Designing a minibinder against PhnG

The target was alpha-D-ribose 1-methylphosphonate 5-triphosphate synthase subunit PhnG, from Rhodobacterales.

Target sequence: MRPRSGEGMQQADRTAPETGPDMEGAARRHWMGLLARAAPKTLAERLATFDHALPAFAWLRRPETGSVMVRGRAGGTGAPFNLGEMTVTRCVLRLEDGTVGHAYVQGRDERHAERAALVDAMMQTSQAESLRAEVLDPLTEAEAHARAERAEKAAATRVEFFTVARGED

Starting minibinder: MKKVRKIKASIGGVYATISEDDDQPVLNFYAPDGIDEKTFRKGAKKLLAEHEDEIFDELQVFDVERFEKEL

Here is the predicted structure of the unmutated complex.
Amino acid sequence: MRPRSGEGMQQADRTAPETGPDMEGAARRHWMGLLARAAPKTLAERLATFDHALPAFAWLRRPETGSVMVRGRAGGTGAPFNLGEMTVTRCVLRLEDGTVGHAYVQGRDERHAERAALVDAMMQTSQAESLRAEVLDPLTEAEAHARAERAEKAAATRVEFFTVARGED
Amino acid sequence: MKKVRKIKASIGGVYATISEDDDQPVLNFYAPDGIDEKTFRKGAKKLLAEHEDEIFDELQVFDVERFEKEL
Repeated sequence: MRPRSGEGMQQADRTAPETGPDMEGAARRHWMGLLARAAPKTLAERLATFDHALPAFAWLRRPETGSVMVRGRAGGTGAPFNLGEMTVTRCVLRLEDGTVGHAYVQGRDERHAERAALVDAMMQTSQAESLRAEVLDPLTEAEAHARAERAEKAAATRVEFFTVARGED
Repeated sequence: MKKVRKIKASIGGVYATISEDDDQPVLNFYAPDGIDEKTFRKGAKKLLAEHEDEIFDELQVFDVERFEKEL
């Protein structure tokens, strides 16, 4: 069969990389966020019980804790002012096959950042299916449960807020 | 790279963006004209607390895009 339209569509699909691979970019963004938000103990336990050997890696950027400046500007034209900082830890590693894993997590937990980056890299390899089943799916379930608990507590906190705020004025 | 990413969520007209200053990400909050600073700070803190996941996801995307493009 002459590859006429398939080849042309492939060439026509070579647009700016910004939006075309949304499904690929969206999938990776999703698991990176899931890993970053996961409780460090939960991720460590799931990865420790993963039924396959973990690949060796080298650091491209060793775990480093830093700050994100938080600024505000009231009225659109006012001078910016400092609202605070957020502590983040980031790292980048490369597997033996050249695959790059990335982590950007809140806080100072360098081991959590390492694990998140390692899983991010492994999700880009042939181990992805096993890792999804044994690590990511359980993390997704844990996150959903934790969110439901926080929503209940937030509602209770809002009622509590109402009581405290009226007493504190 | 001088990219600005806007956070979709907003509360009471207060919204947020992520930008770069000296190769570091910055989380910026903006408010409508006429809002007093105390109300603005309260709104910004609430937006961050209630939409922390979206904000951190966008910070992470910002960092990945910058670093991996340099590889």

All structures and binding outcomes here came from computational prediction, and none was measured in an assay.

Trial 1 made L27→A and Y30→D in the binder's second strand, and predicted affinity fell relative to the starting design. A27 kept the backbone hydrogen bonds to the target's M69 and R71 but lost leucine's packing against V70 and M86. D30 replaced tyrosine's packing on the target's R73 with a salt bridge. The new charge pair may have been poor compensation for the lost nonpolar contact.

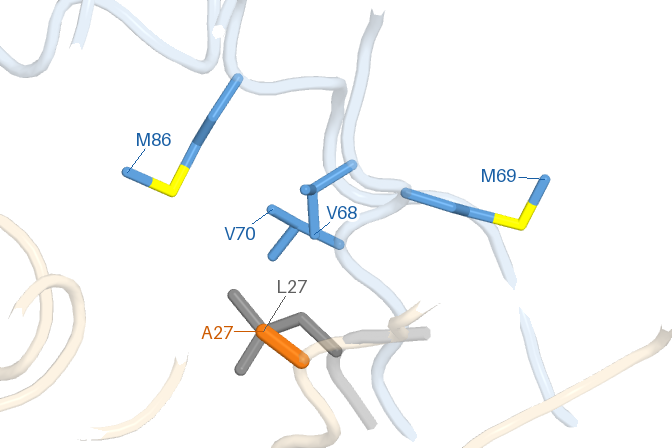
L27→A beside the target's V68, M69, V70 and M86, with the old side chain gray, the new one orange and target residues blue. The close-ups each come from a single predicted structure, whose polar contacts are dashed; the description keeps to bonds found in a majority of the models.

Trial 2 paired F29→Y in that strand with Q60→E in the binder's helix, and the predicted effect was strongly negative. The contacts did not explain it: Y29 still lay against the target's V70 and L83, and E60 against M32 and Y104. Placing a hydroxyl or a carboxylate among nonpolar groups can cost favorable interactions with water, so either mutation could have been responsible.

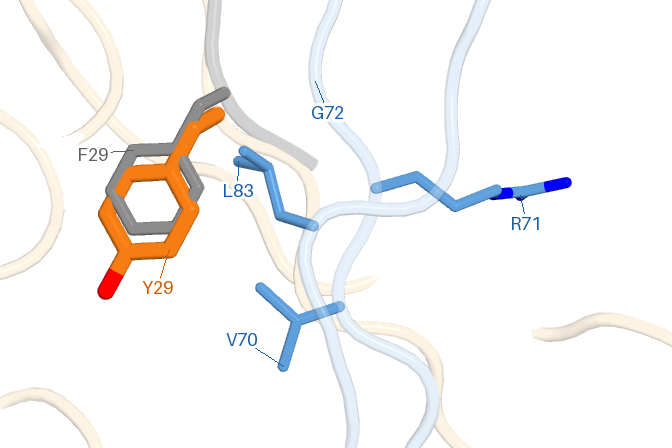
F29→Y with the target's V70, R71, G72 and L83.

Trial 3, V26→F with E68→D, left predicted affinity essentially unchanged. The larger F26 reached the target's M69 as well as R71. Near the end of the binder's helix, the shorter D68 lost the salt bridge to the target's R28 and only grazed H102. The two effects may have cancelled, or both may have been small.

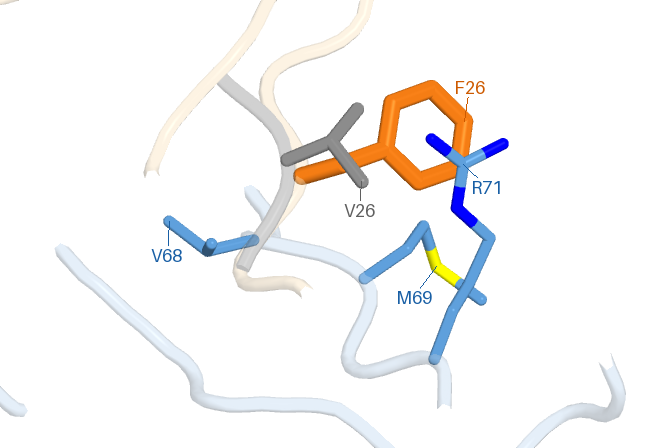
V26→F with the target's V68, M69 and R71.

Trial 4 introduced R5→V and L27→M, giving what was expected to be a much weaker binder. The variant could not be placed reliably on the target, so its contacts were unknown. The binder's R5 had been near the target's R29, and removing that like charge would ordinarily seem helpful. Since alanine at 27 had also accompanied a decline, leucine's fit against the target's V70 and M86 may have mattered, though neither trial isolated it.

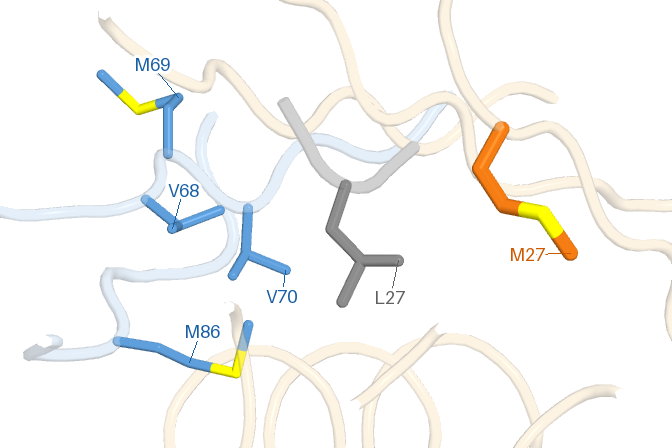
L27→M, laid onto the earlier design's pose, with the target's V68, M69, V70 and M86.

In trial 5, P25→F and L59→F were disfavored by the calculation. F25, in the strand, packed against the target's V68 and Y104 and made a backbone hydrogen bond with M69. F59, in the helix, kept leucine's contacts with V68 and Y104 and added M86, while the binder's R41 lost the target's F81. Added contacts did not bring a better result, perhaps because two rings crowded the same patch.

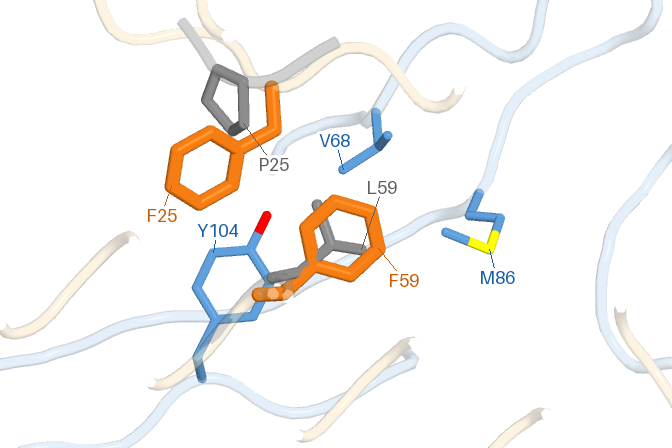
L59→F and P25→F with the target's V68, M86 and Y104.

Trial 6 combined the helix mutations D57→E and E68→D, with no clear change in predicted affinity. Position 57 lost its salt bridge to the target's R37, position 68 again lost R28, and the binder's F40 drew away from A74. Neither charge pair appeared essential, as is common for salt bridges exposed to water.

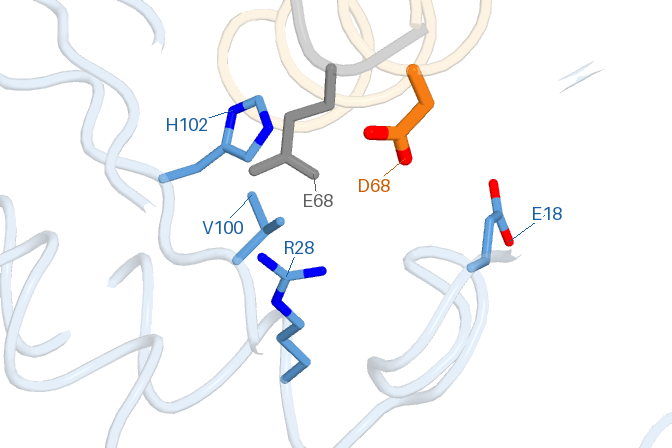
E68→D with the target's E18, R28, V100 and H102.

With D23→G and P25→S in trial 7, predicted affinity rose, and this design became the incumbent. Loop position 23 had no lasting contact with the target before or after. Proline at 25 had only brushed the target, whereas serine packed on V68 and formed a backbone hydrogen bond with M69. Proline lacks an amide hydrogen, so serine may have extended the strand pairing. However, F25 had made that bond in a disfavored design, and glycine's flexibility could also have contributed here.

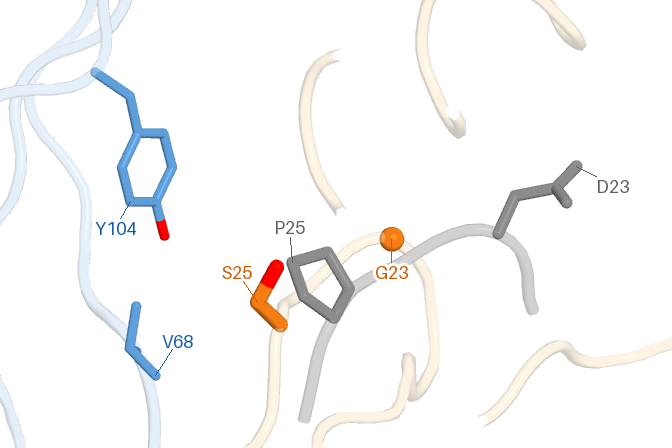
P25→S and D23→G with the target's V68 and Y104.

Trial 8 added I35→M and Q60→R, which together were expected to enhance affinity, and the variant became the new incumbent. Loop position 35 gave up a faint contact with the target's A74. The binder's R60 kept glutamine's packing on the target's M32 and Y104, but its hydrogen bond went to the backbone of Y104 instead of M32. The pose shifted: the binder's L27 gained packing on M86, F56 left V88 and Y104, and A31 lost a backbone bond to G75. Arginine's long chain and hydrogen-bond donors may have suited this site despite the target's nearby R37, though M35 could have shared the credit.

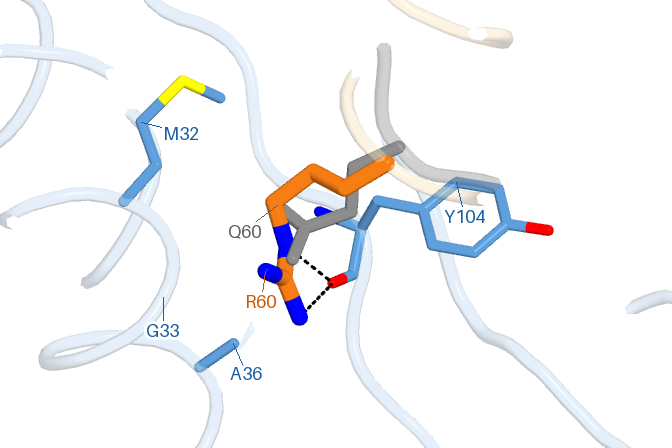
Q60→R with the target's M32, G33, A36 and Y104.

Trial 9 tried L59→I and V61→F, and predicted affinity fell sharply. No dependable pose emerged. In the incumbent's helix, L59 had rested on the target's V68 and Y104, and V61 on M23 and R29. Isoleucine branches close to the backbone and phenylalanine is much bulkier than valine, so either might have disturbed how the helix sat.

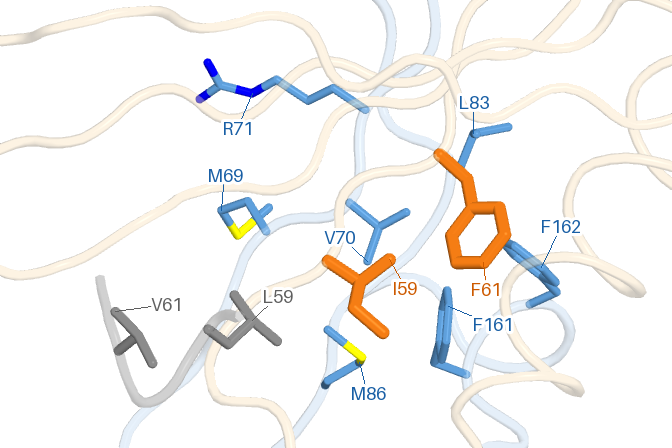
V61→F and L59→I, laid onto the earlier design's pose, with the target's M69, V70, R71, L83, M86, F161 and F162.

The predicted effect of trial 10, F56→M with D63→E, was neutral. Both sat in the helix. M56 stayed on the target's M86 and exchanged Q106 for Y104, while E63 preserved the salt bridges to the target's R61 and R90. The binder's L27, L59 and E68 lost contacts, but keeping a nonpolar group at 56 and an acid at 63 seemed sufficient.

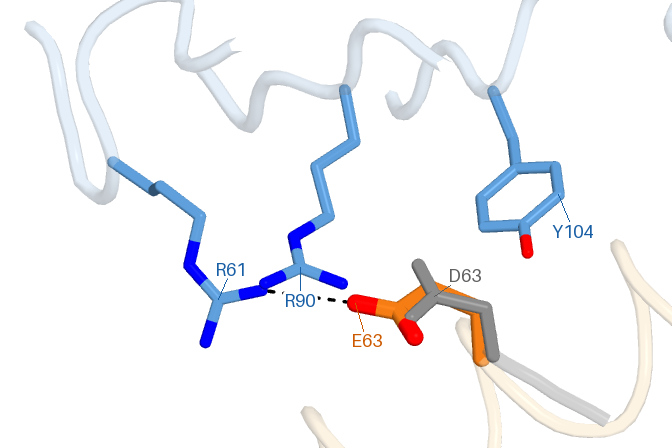
D63→E with the target's R61, R90 and Y104.

Trial 11 made Q24→K and G34→P, and the calculation rated it level with the incumbent. K24 lost glutamine's hydrogen bond to the target's S67 backbone and its packing on M69, while loop residue P34 just reached G75. Gains elsewhere, including a salt bridge from the binder's E70 to the target's R61, may have offset the losses.

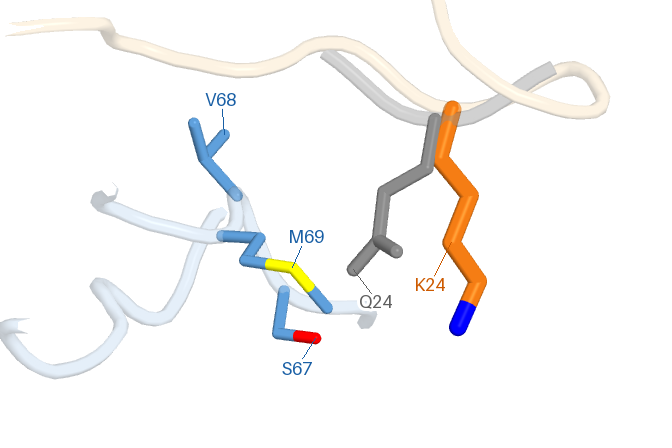
Q24→K with the target's S67, V68 and M69.

Trial 12 brought L59→I together with R60→V and was heavily disfavored by the calculation. The binding pose was too uncertain to interpret. Valine could supply neither arginine's reach nor its side-chain hydrogen bonding. Every replacement of the binder's L59 had now accompanied a decline, suggesting that leucine fitted the target's V68 and Y104 well, although it was never changed alone.

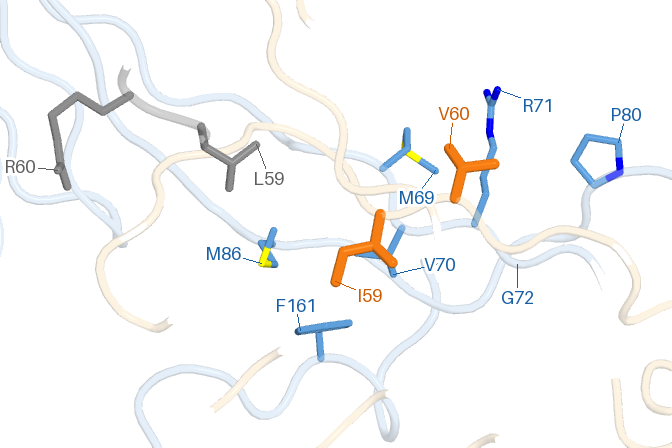
R60→V and L59→I, laid onto the earlier design's pose, with the target's M69, V70, R71, G72, P80, M86 and F161.

After K3→E and F67→T in trial 13, predicted affinity held steady. Binder position 3 stayed clear of the target. F67, late in the helix, had packed against the target's L60, R61, V92 and H102. Threonine retained the H102 packing and hydrogen-bonded to R61, so a broad aromatic contact proved replaceable in the model.

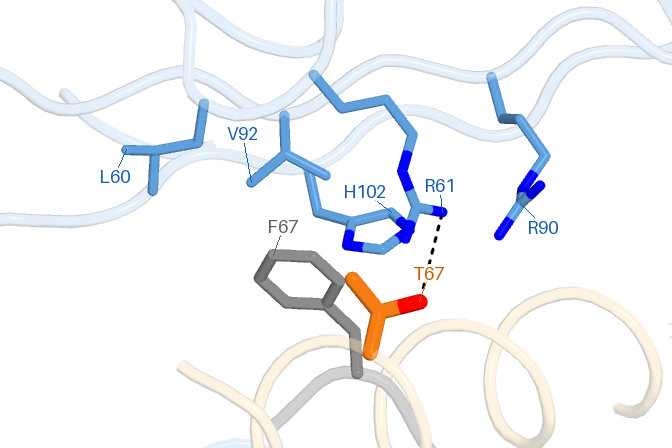
F67→T with the target's L60, R61, R90, V92 and H102.

Trial 14, D33→N with F67→V, was expected to bind about as well as the incumbent. Loop position 33 remained in slight contact with the target's G75, and V67 packed only on H102. Valine has no hydroxyl, which suggested that threonine's hydrogen bond had not been needed and that position 67 was simply tolerant.

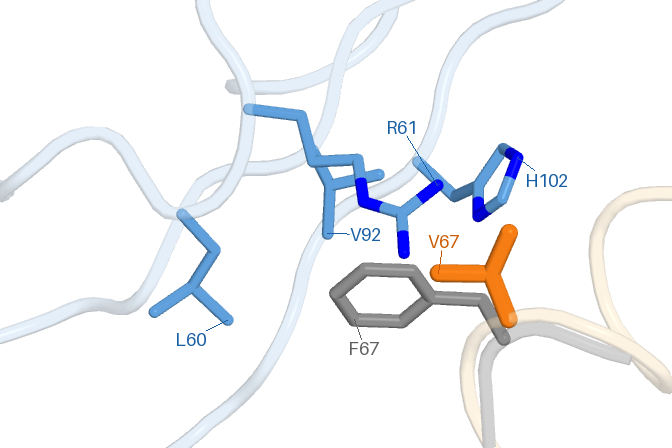
F67→V with the target's L60, R61, V92 and H102.

Trial 15 combined the reversion S25→P with F56→M, and the predicted effect was negligible. P25 still packed on the target's V68 but lost the backbone bond to M69, and the binder's Q24 lost its bond to S67. M56 contacted the target's M86, Y104 and Q106. Because F56→M had also appeared in a neutral trial, this cast doubt on serine as the sole source of the gain in trial 7.

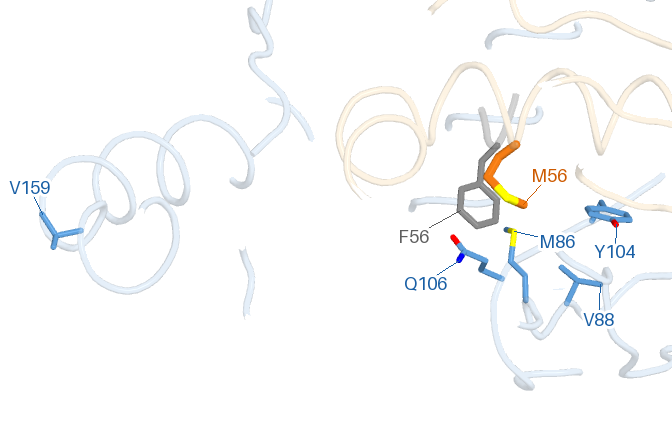
F56→M with the target's M86, V88, Y104, Q106 and V159.

In trial 16, D33→T and E52→R were neither favored nor disfavored by the calculation. T33 lost a faint contact with the target's glycine loop. In the helix, R52 hydrogen-bonded to the target's Q106, which glutamate had scarcely reached, and the binder's L48 gained M86. These additions brought no evident net benefit.

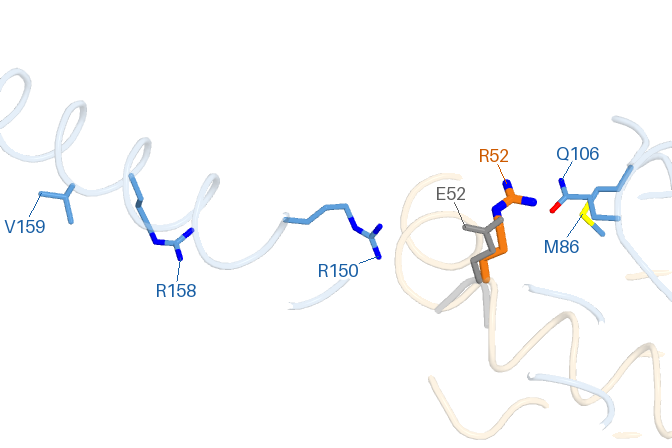
E52→R with the target's M86, Q106, R150, R158 and V159.

Trial 17 paired Q24→K with F40→L, and predicted affinity hardly moved. K24 again lost the target's S67 and M69. Helix residue L40 covered the target's G72, R73 and F81, as phenylalanine had, and also touched A74. This surface apparently accepted an aliphatic side chain in place of a ring.

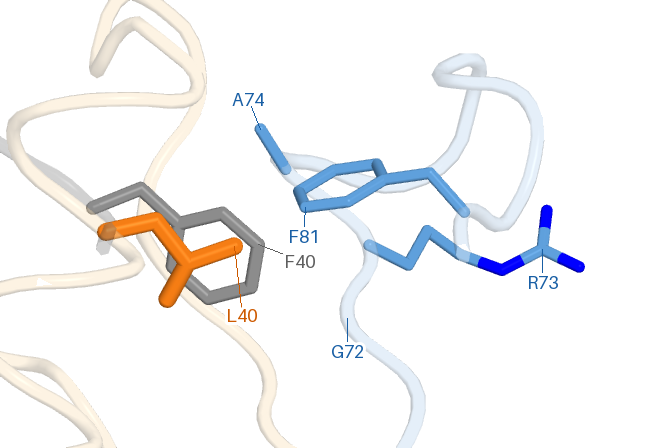
F40→L with the target's G72, R73, A74 and F81.

Trial 18 made V26→T and E37→K, which were expected to reduce affinity. T26 kept valine's contacts with the target's M69 and R71, and helix residue K37 only skimmed A74 and F81, but the binder's D21 lost its salt bridge to R71. That loss, a more polar position 26, or added positive charge near an arginine-rich surface could each have contributed.

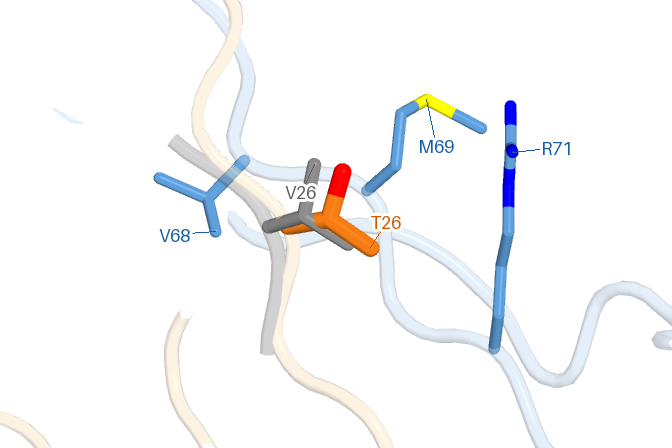
V26→T with the target's V68, M69 and R71.

The best design overall was the incumbent from trial 8, carrying D23→G, P25→S, I35→M and Q60→R. It had a confidently modelled interface and was expected to be a much stronger binder than the start.

Final sequence: MKKVRKIKASIGGVYATISEDDGQSVLNFYAPDGMDEKTFRKGAKKLLAEHEDEIFDELRVFDVERFEKEL

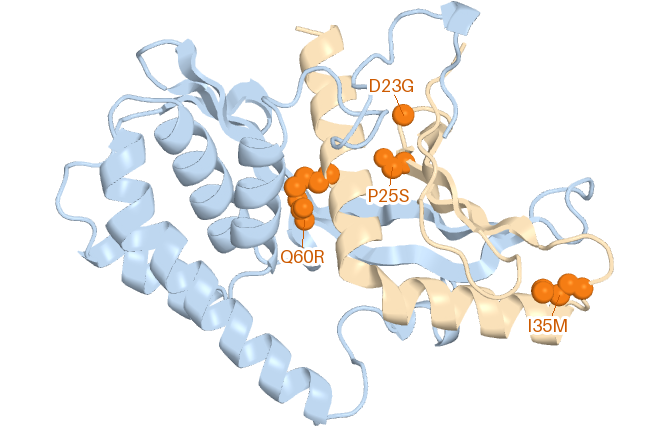
The final complex, with the target pale blue, the binder pale orange and side chains that differ from the start as orange spheres.

Because mutations came in pairs, preferences at single positions remained inferences. The predictions favored a binder strand paired with the target's M69, R71 and R73 through the backbone of positions 25, 27, 29 and 31, with nonpolar side chains at 26, 27 and 29, notably L27 and F29 against the target's V70. In the helix, they favored leucine at 59 and a long hydrogen-bond donor, arginine, at 60, both against the target's Y104. Positions 40 and 56 accepted either aromatic or aliphatic groups, and either acid at 63 suited the target's R61 and R90. Binder positions 24, 33, 52, 57, 67 and 68 tolerated change.

The changes to avoid, as far as the predictions showed, were replacing the binder's L27 or L59, adding a hydroxyl at 26 or 29, putting glutamate or valine at 60, and adding bulk at 61. Extra contacts alone were no assurance of higher predicted affinity.